Side-chain replacements in a minibinder against a ParB-like partition protein

The starting design is a helical minibinder of 85 residues that rests mainly its second and third helices against a ParB-like partition protein from Spirochaetales. All structures and outcomes here are computed, not measured, with each effect derived by comparing predicted interfaces.

Target sequence: MSKKALGRGIEALIHQADDSLELPEELKGDVSSLPLRKIRTNPDQPRKHFDEEALRELADSIRNQGVIQPIIVDEESEHGLHTIVAGERRFRAARLAGLNEIPVIIRAFSEEDKLEISLVENVQREDLNPIEEAQAYRHLMEAMNLSQDAVAKKVGKKRSTVANSLRLLKLPEDVQDSLVKGELTAGHARAILSVLNPADQRILYGRILQHGLSVRETEDQASALNKGMRATEQKEEKNPANRAPELRSIEQKFLDALGTKVTIRGSLKKGKIEIAYYSMDDLERLFDIISNRDTLF

Starting design: SKEELLEEFIEAGEKKIEKREEYGDEDDEELDEASGDLSFAVNRLMDAIDDEEDEDDKEYLRKEFYQAASGSKEELQEFIDELKQ

Computed backbone of the complex, before any changes:
């Protein structure tokens, strides 16, 4: 006699946020009721931090409407208790609200099922950096013997998201450390990984840190490196004809005011201003113009 | 199949172009997602080509697809147009 696997509806309820979606139709007949005294929290999992104000608000809602979304519990233990698998916040709020019983869905969970639930919850934490996220995907794949596609389905992510995340682990340790510290983003790392020559990857990584390249600028340089334009360490010059006309107008206004070529990199909302100078006298002149406090706008 | 993977690349590329026109050069979550989808499509296509082609042809194709995927909007569009012929 084969064991029944967890249904898709139950997995969605297990992995959803505290603000529950509607109960799937396939599960509505499986709801029963248990006294709160027969339910315990999971002793093997650390207590999650619960905002007391938010919990009290939930308790007030429960007093008015009851618990609409059932919690998920394991089968009765030797001691007559059901361990919470999902919905601990609702359980605590129901206790605060003074309810005697709560709607539940009772299911058998193997040790493998419990491990899977724990690993998926870890992946879904909001405080993961890109490397921790990638490591969590890999751990879930290895522990549950799952493909990337299967992991993506289980955690509610696109296949591309999981695959791209896992590629970050192929980066050198120092690059991964920079991702952990927030010195570059996953977009920067994706551009680095698009560079075919490892030596050019190192060059691009150095440029990102030294010059604060945007993701778009990083992509441009990655493309140039793949074309064999290794020698450039200066910012790429963009063709002014392909840019917003307002930027060209502003560049001309700077030229008129400063008497030298000015290039604006970026958009009208965010960017950098490059001002050309051709001598020390030129540089001193520019400083005098900029430091003149009587010209504040 | 390789044809399906090529179609997925073209769709992802066209989507990135659409988002680039919508958001310009600004960093945006939807543009970043489209860029990630394109990178995924390239990697899948290259894995399929690596199994079946001559080494010189594989290196050439890898350079062309990665270069196009990280290139300008115009470069990517031009490459896609060439693939559709």
């Amino acid at each position: 006699m084969s064991k029944k696997a967890l249904g898709r509806g139950i997995e969605a309820l297990i992995h959803q946020a505290d603000d529950s979606l509607e109960l799937p139709e396939e599960l509505k007949g499986d709801v029963s009721s248990l006294p709160l005294r027969k339910i315990r929290t999971n002793p093997d999992q650390p207590r999650k931090h619960f905002d007391e104000e938010a919990l009290r608000e939930l308790a007030d809602s429960i007093r008015n409407q009851g618990v609409i979304q059932p919690i998920i519990v394991d089968e009765e233990s030797e001691h007559g208790l059901h361990t919470i698998v999902a919905g601990e916040r609702r359980f605590r709020a129901a206790r605060l609200a003074g309810l005697n019983e709560i709607p539940v869905i009772i299911r058998a969970f193997s040790e493998e099922d419990k491990l899977e639930i724990s690993l998926v919850e870890n992946v879904q934490r909001e405080d993961l950096n890109p490397i921790e996220e990638a490591q969590a995907y890999r751990h879930l794949m290895e522990a549950m013997n799952l493909s990337q596609d299967a992991v993506a389905k289980k955690v509610g992510k696109k296949r591309s998201t999981v695959a791209n995340s896992l590629r970050l682990l192929k980066l050198p340790e120092d690059v991964q450390d920079s991702l952990v510290k927030g010195e570059l983003t996953a977009g920067h790392a994706r551009a680095i990984l698009s560079v075919l020559n490892p030596a050019d990857q190192r060059i691009l990584y150095g440029r990102i840190l030294q010059h604060g390249l945007s993701v778009r600028e990083t992509e441009d340089q990655a493309s140039a490196l793949n074309k064999g334009m290794r020698a450039t360490e200066q910012k790429e010059e963009k063709n002014p004809a392909n840019r917003a006309p307002e930027l060209r107008s502003i560049e001309q206004k700077f030229l008129d005011a400063l008497g030298t070529k000015v290039t604006i990199r970026g958009s009208l909302k965010k960017g950098k201003i490059e001002i050309a100078y051709y001598s020390m006298d030129d540089l001193e002149r520019l400083f005098d113009i900029i430091s003149n406090r009587d010209t504040l706008f | 199949s390789k044809e399906e993977l090529l179609e997925e690349f073209i769709e992802a590329g066209e989507k990135k172009i659409e988002k680039r026109e919508e958001y310009g050069d600004e960093d945006d979550e939807e543009l970043d997602e489209a860029s990630g989808d394109l990178s995924f499509a390239v990697n899948r296509l290259m894995d399929a080509i690596d199994d079946e082609e001559d080494e010189d042809d594989k290196e050439y194709l890898r350079k062309e697809f990665y270069q196009a995927a990280s290139g300008s909007k115009e470069e990517l569009q031009e490459f896609i147009d060439e693939l559709k012929q």

On binder helix 2, Asp32 pairs with target Arg190, Glu33 and Asp37 pair with target Lys158, and Phe40 lies against target Arg159, Ser160 and Ala163. Helix 3 covers target Ser194 and Leu196 and reaches target Glu219, Ser223 and Lys227. From helix 1, Lys16 and Arg20 form salt bridges with target Glu219. Each step alters the current lead, the best binder so far, and its replacements carry forward only if it improves on that lead.

A quick pass on Arg20Trp/Lys63Gln suggests that it badly hurts predicted binding. In the lead, Arg20 pairs with target Glu219 and Lys63, on helix 3, leans on target Leu196. The variant cannot be placed reliably, and either replacement could be responsible.

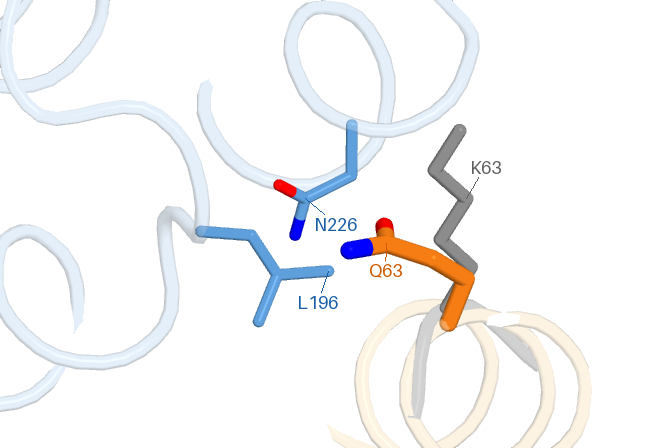
Lys63Gln near target Leu196 and Asn226, overlaid on the lead's pose, with the old side chain gray, the new one orange and target residues blue. In every panel, a dashed line is a polar contact in that particular model; the discussion ignores those that don't recur across predictions.

The likely effect of Gln67Phe is that modelled binding gets much weaker. Gln67, on helix 3, makes a backbone hydrogen bond with target Ser223 and rests against target Lys227. No convincing complex emerges with phenylalanine, perhaps because a rigid ring fits this polar patch less well than a flexible amide.

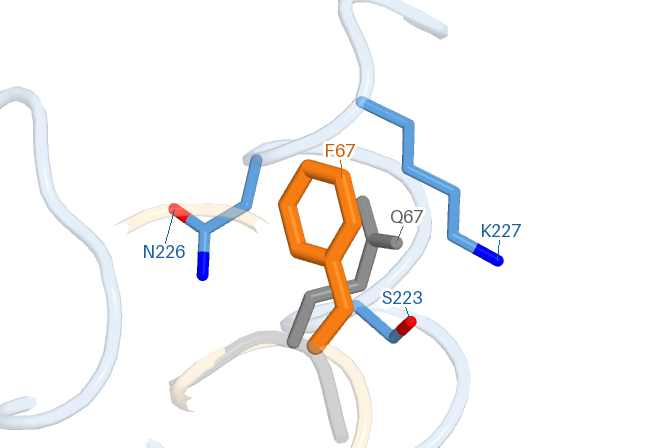
Gln67Phe beside target Ser223, Asn226 and Lys227.

Judged against the current lead, Ser35Asn/Ser72His confers diminished predicted binding. On helix 2, Asn35 turns a glancing contact with target Glu219 into a hydrogen bond, while loop residue 72 goes from grazing target Arg216 to grazing target Asp220. Binder Lys16 and Ser70 both lose their hold on Glu219, which may outweigh the new bond.

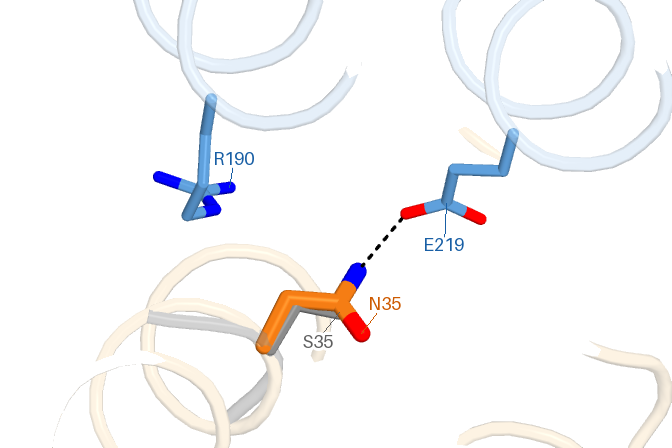
Ser35Asn with target Arg190 and Glu219, the old binder overlaid on the new pose.

What Asp32Ser/Ser39Glu produces is weaker computed binding. Ser32 offers target Arg190 hydrogen bonds in place of a salt bridge, and Glu39, further along helix 2, lies against that arginine as serine did. Binder Asn43 and Ser70 lose contact with target Arg167 and Glu219, respectively. The missing charge pair is one plausible cause.

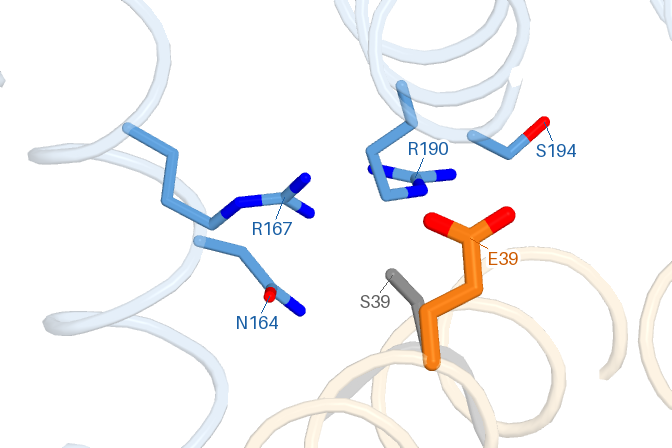
Ser39Glu among target Asn164, Arg167, Arg190 and Ser194.

On a quick pass, Arg20Phe seems to hurt predicted binding severely, leaving no dependable pose. Although Arg20 sits close to the like-charged target Arg216, this single replacement suggests that its salt bridge to target Glu219, which phenylalanine cannot make, is worth more than the repulsion costs.

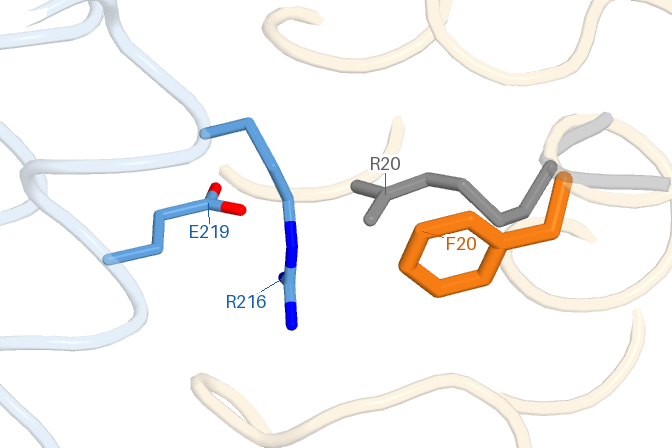
Arg20Phe near target Arg216 and Glu219, overlaid on the lead's pose.

The expected effect of Phe40Ile is that binding gets far weaker. The helix 2 ring spans target Arg159, Ser160 and Ala163, and with isoleucine the binder's placement becomes uncertain. Both residues are hydrophobic, so the ring's reach and flat face probably matter.

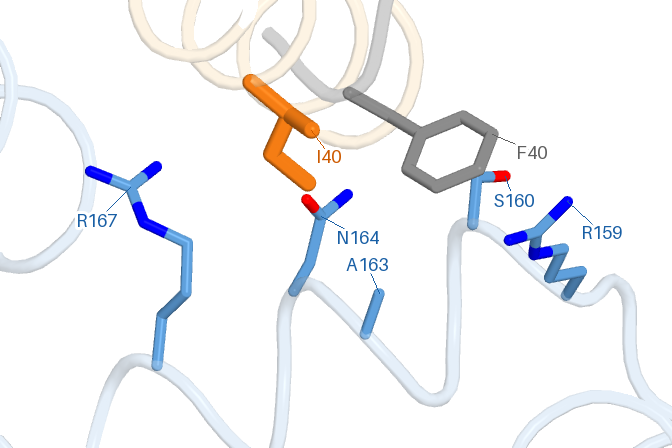
Phe40Ile with target Arg159, Ser160, Ala163, Asn164 and Arg167.

Set against the current lead, Ser35Asn/Asn43His reduces modelled binding. His43, on helix 2, keeps the contact that asparagine had with target Arg167. Asn35 again hydrogen bonds to target Glu219, and binder Ser70 again loses touch with it, hinting that Asn35 disturbs the arrangement around this glutamate.

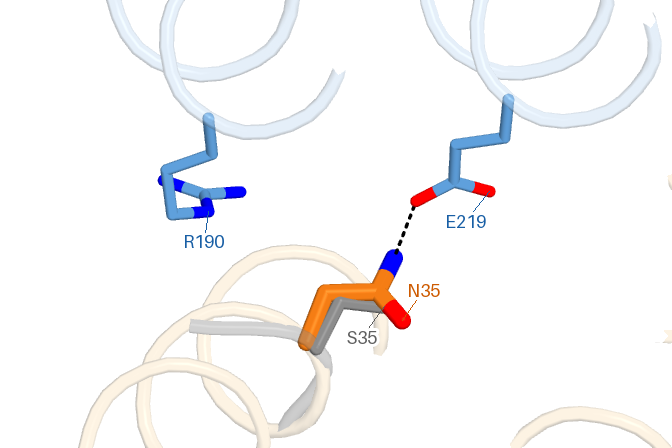
Ser35Asn beside target Arg190 and Glu219, the old binder overlaid on the new pose.

What Ser70Asn/Ser72Gly yields is much weaker predicted binding, with no settled pose. Ser70, on helix 3, lies against target Glu219, and Ser72 only brushes target Arg216. Asparagine may crowd the first site, or glycine may loosen the binder's loop.

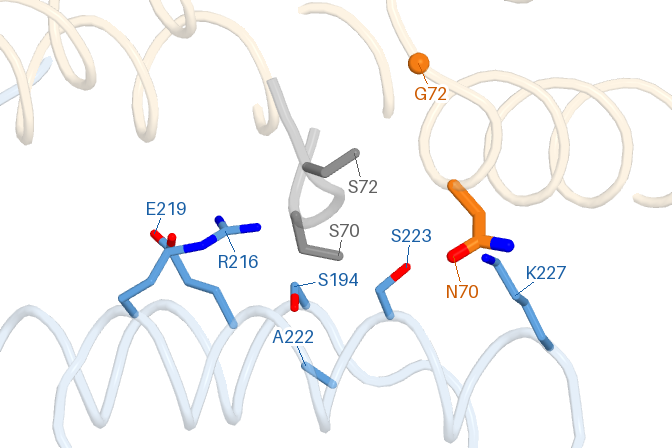
Ser70Asn/Ser72Gly near target Arg216, Glu219 and Ser223, overlaid on the lead's pose.

A quick look at Glu26His/Ser35His points to a large loss in computed binding. Loop residue Glu26 has no lasting target contact, while Ser35 skims target Arg190 and Glu219. A bulky ring at position 35 is the likelier problem, though the variant's placement is too uncertain to tell.

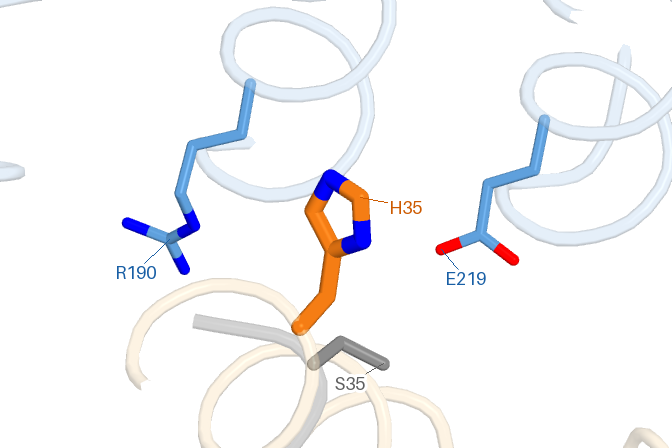
Ser35His with target Arg190 and Glu219.

The likely effect of Asp25Phe/Lys63Glu is a steep drop in predicted binding. In the lead, loop residue Asp25 grazes target Arg216 and Lys63 meets target Leu196. Removing an acid near an arginine or reversing the lysine's charge could each do harm, but there is no trustworthy complex to inspect.

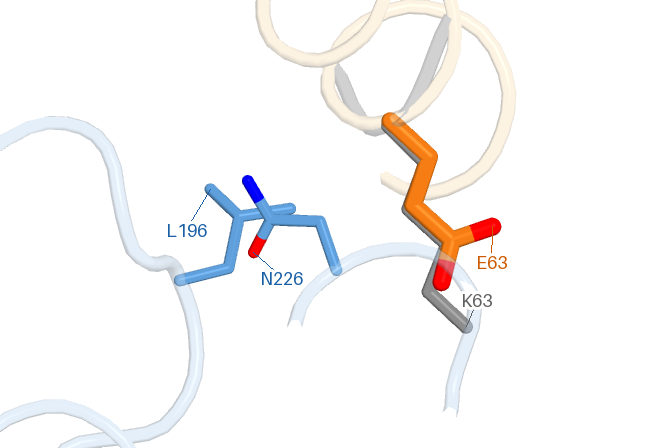
Lys63Glu near target Leu196 and Asn226, overlaid on the lead's pose.

Judged against the current lead, Glu33Asp confers essentially no change in predicted binding and is not kept. The shorter acid still forms the salt bridge from helix 2 to target Lys158, so charge appears to matter more than length here.

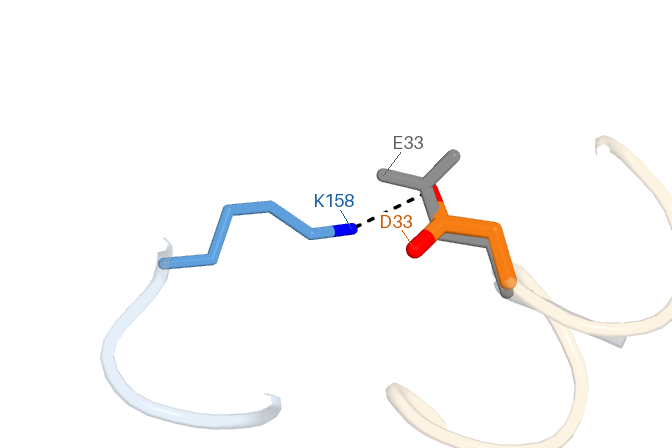
Glu33Asp beside target Lys158.

What Arg20Met/Glu26Gln produces is far weaker modelled binding, without a reliable pose. Binder Glu26 has no steady contact to lose. Methionine is long and flexible like arginine but cannot pair with target Glu219, which fits a need for positive charge at position 20.

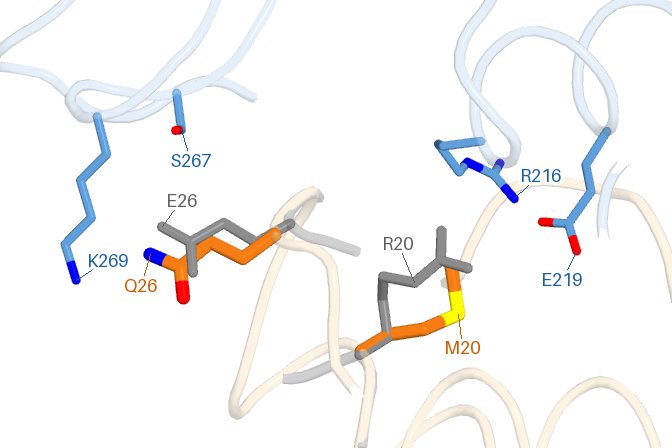
Arg20Met/Glu26Gln with target Arg216, Glu219, Ser267 and Lys269, overlaid on the lead's pose.

On a quick pass, Asp32Glu/Glu75Ser seems to help predicted binding, and the variant becomes the current lead. Glu32 retains the salt bridge to target Arg190, while Ser75, on helix 4, gives up one to target Lys227. The longer acid might reach its partner more comfortably, but the contacts do not explain the gain, and neither replacement is tested alone.

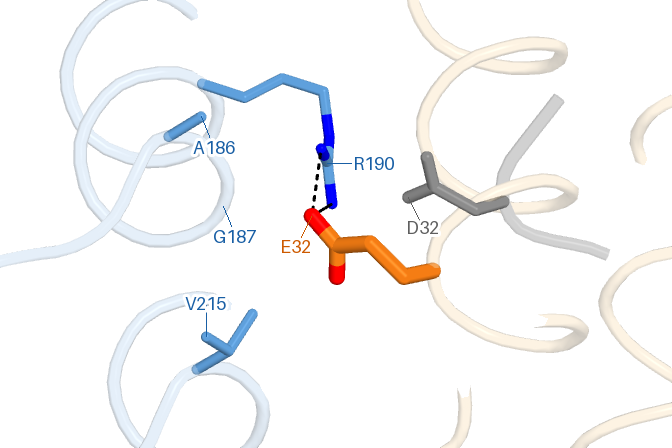
Asp32Glu among target Ala186, Gly187, Arg190 and Val215.

The expected effect of Ser39Phe is that binding gets stronger, so it joins the lead. Serine touches only target Arg190, whereas the ring also reaches target Asn164, Arg167 and Leu193. The pose shifts, and binder Asp47 gains a salt bridge to Arg167. Phenylalanine probably fills spare room, covering the leucine and the nonpolar stems of the arginines.

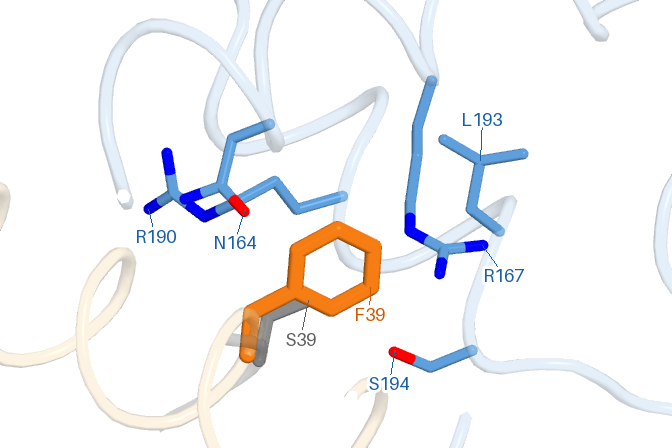
Ser39Phe among target Asn164, Arg167, Arg190, Leu193 and Ser194.

Compared with the current lead, Glu32Tyr/Ser35Tyr confers greatly diminished predicted binding, and no credible complex forms. Tyrosine cannot reproduce the salt bridge from Glu32 to target Arg190, and a large ring at position 35 may crowd target Arg190 and Glu219.

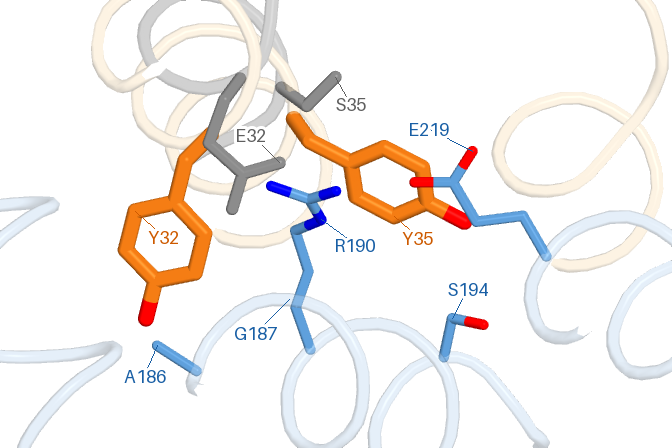
Glu32Tyr/Ser35Tyr with target Ala186, Gly187, Arg190, Ser194 and Glu219.

What Asp28Asn/Arg62Lys produces is tighter computed binding, and both replacements are kept. Loop residue 28 has no persistent target contact in either form, and Lys62, on helix 3, rests on target Leu196 as arginine did. The contacts leave this improvement unexplained.

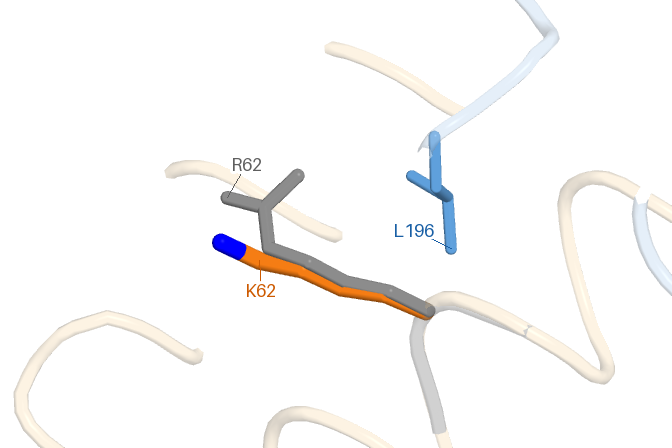
Arg62Lys beside target Leu196, the old binder overlaid on the new pose.

The best design overall carries Asp28Asn/Asp32Glu/Ser39Phe/Arg62Lys/Glu75Ser. It has a confidently modelled interface and is predicted to bind far better than the starting design.

Final design: SKEELLEEFIEAGEKKIEKREEYGDEDNEELEEASGDLFFAVNRLMDAIDDEEDEDDKEYLKKEFYQAASGSKESLQEFIDELKQ

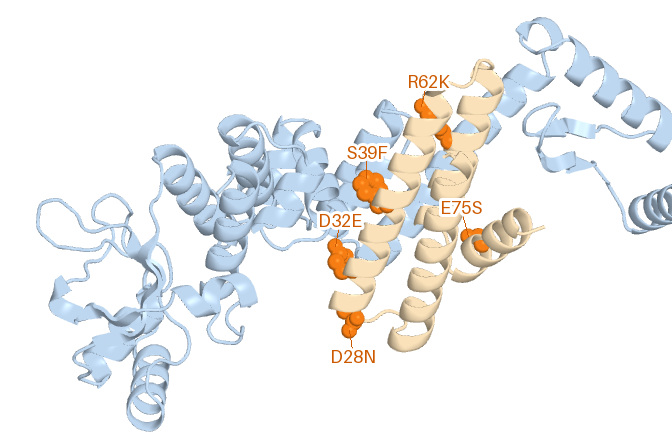
The whole final complex, with the target pale blue, the binder pale orange and the side chains that differ from the start as orange spheres.

Against this target, the predictions favor a helix 2 that combines acids with aromatic rings. Binder Glu32 pairs with target Arg190, Asp37 and either acid at position 33 with target Lys158, and Asp47 with target Arg167. Phe39 and Phe40 supply broad packing, each supported by a single replacement. Target Glu219 calls for positive partners, binder Lys16 and Arg20. On helix 3, the favored design has Lys62 and Tyr66 against target Leu196, and polar Gln67 against target Ser223 and Lys227.

The predictions disfavor hydrophobic residues at binder position 20, isoleucine at 40 and phenylalanine at 67. More tentatively, since the evidence comes from paired replacements, they favor keeping an acid at 32 and lysine at 63, and avoiding anything larger than serine at 35 and 70, next to target Glu219.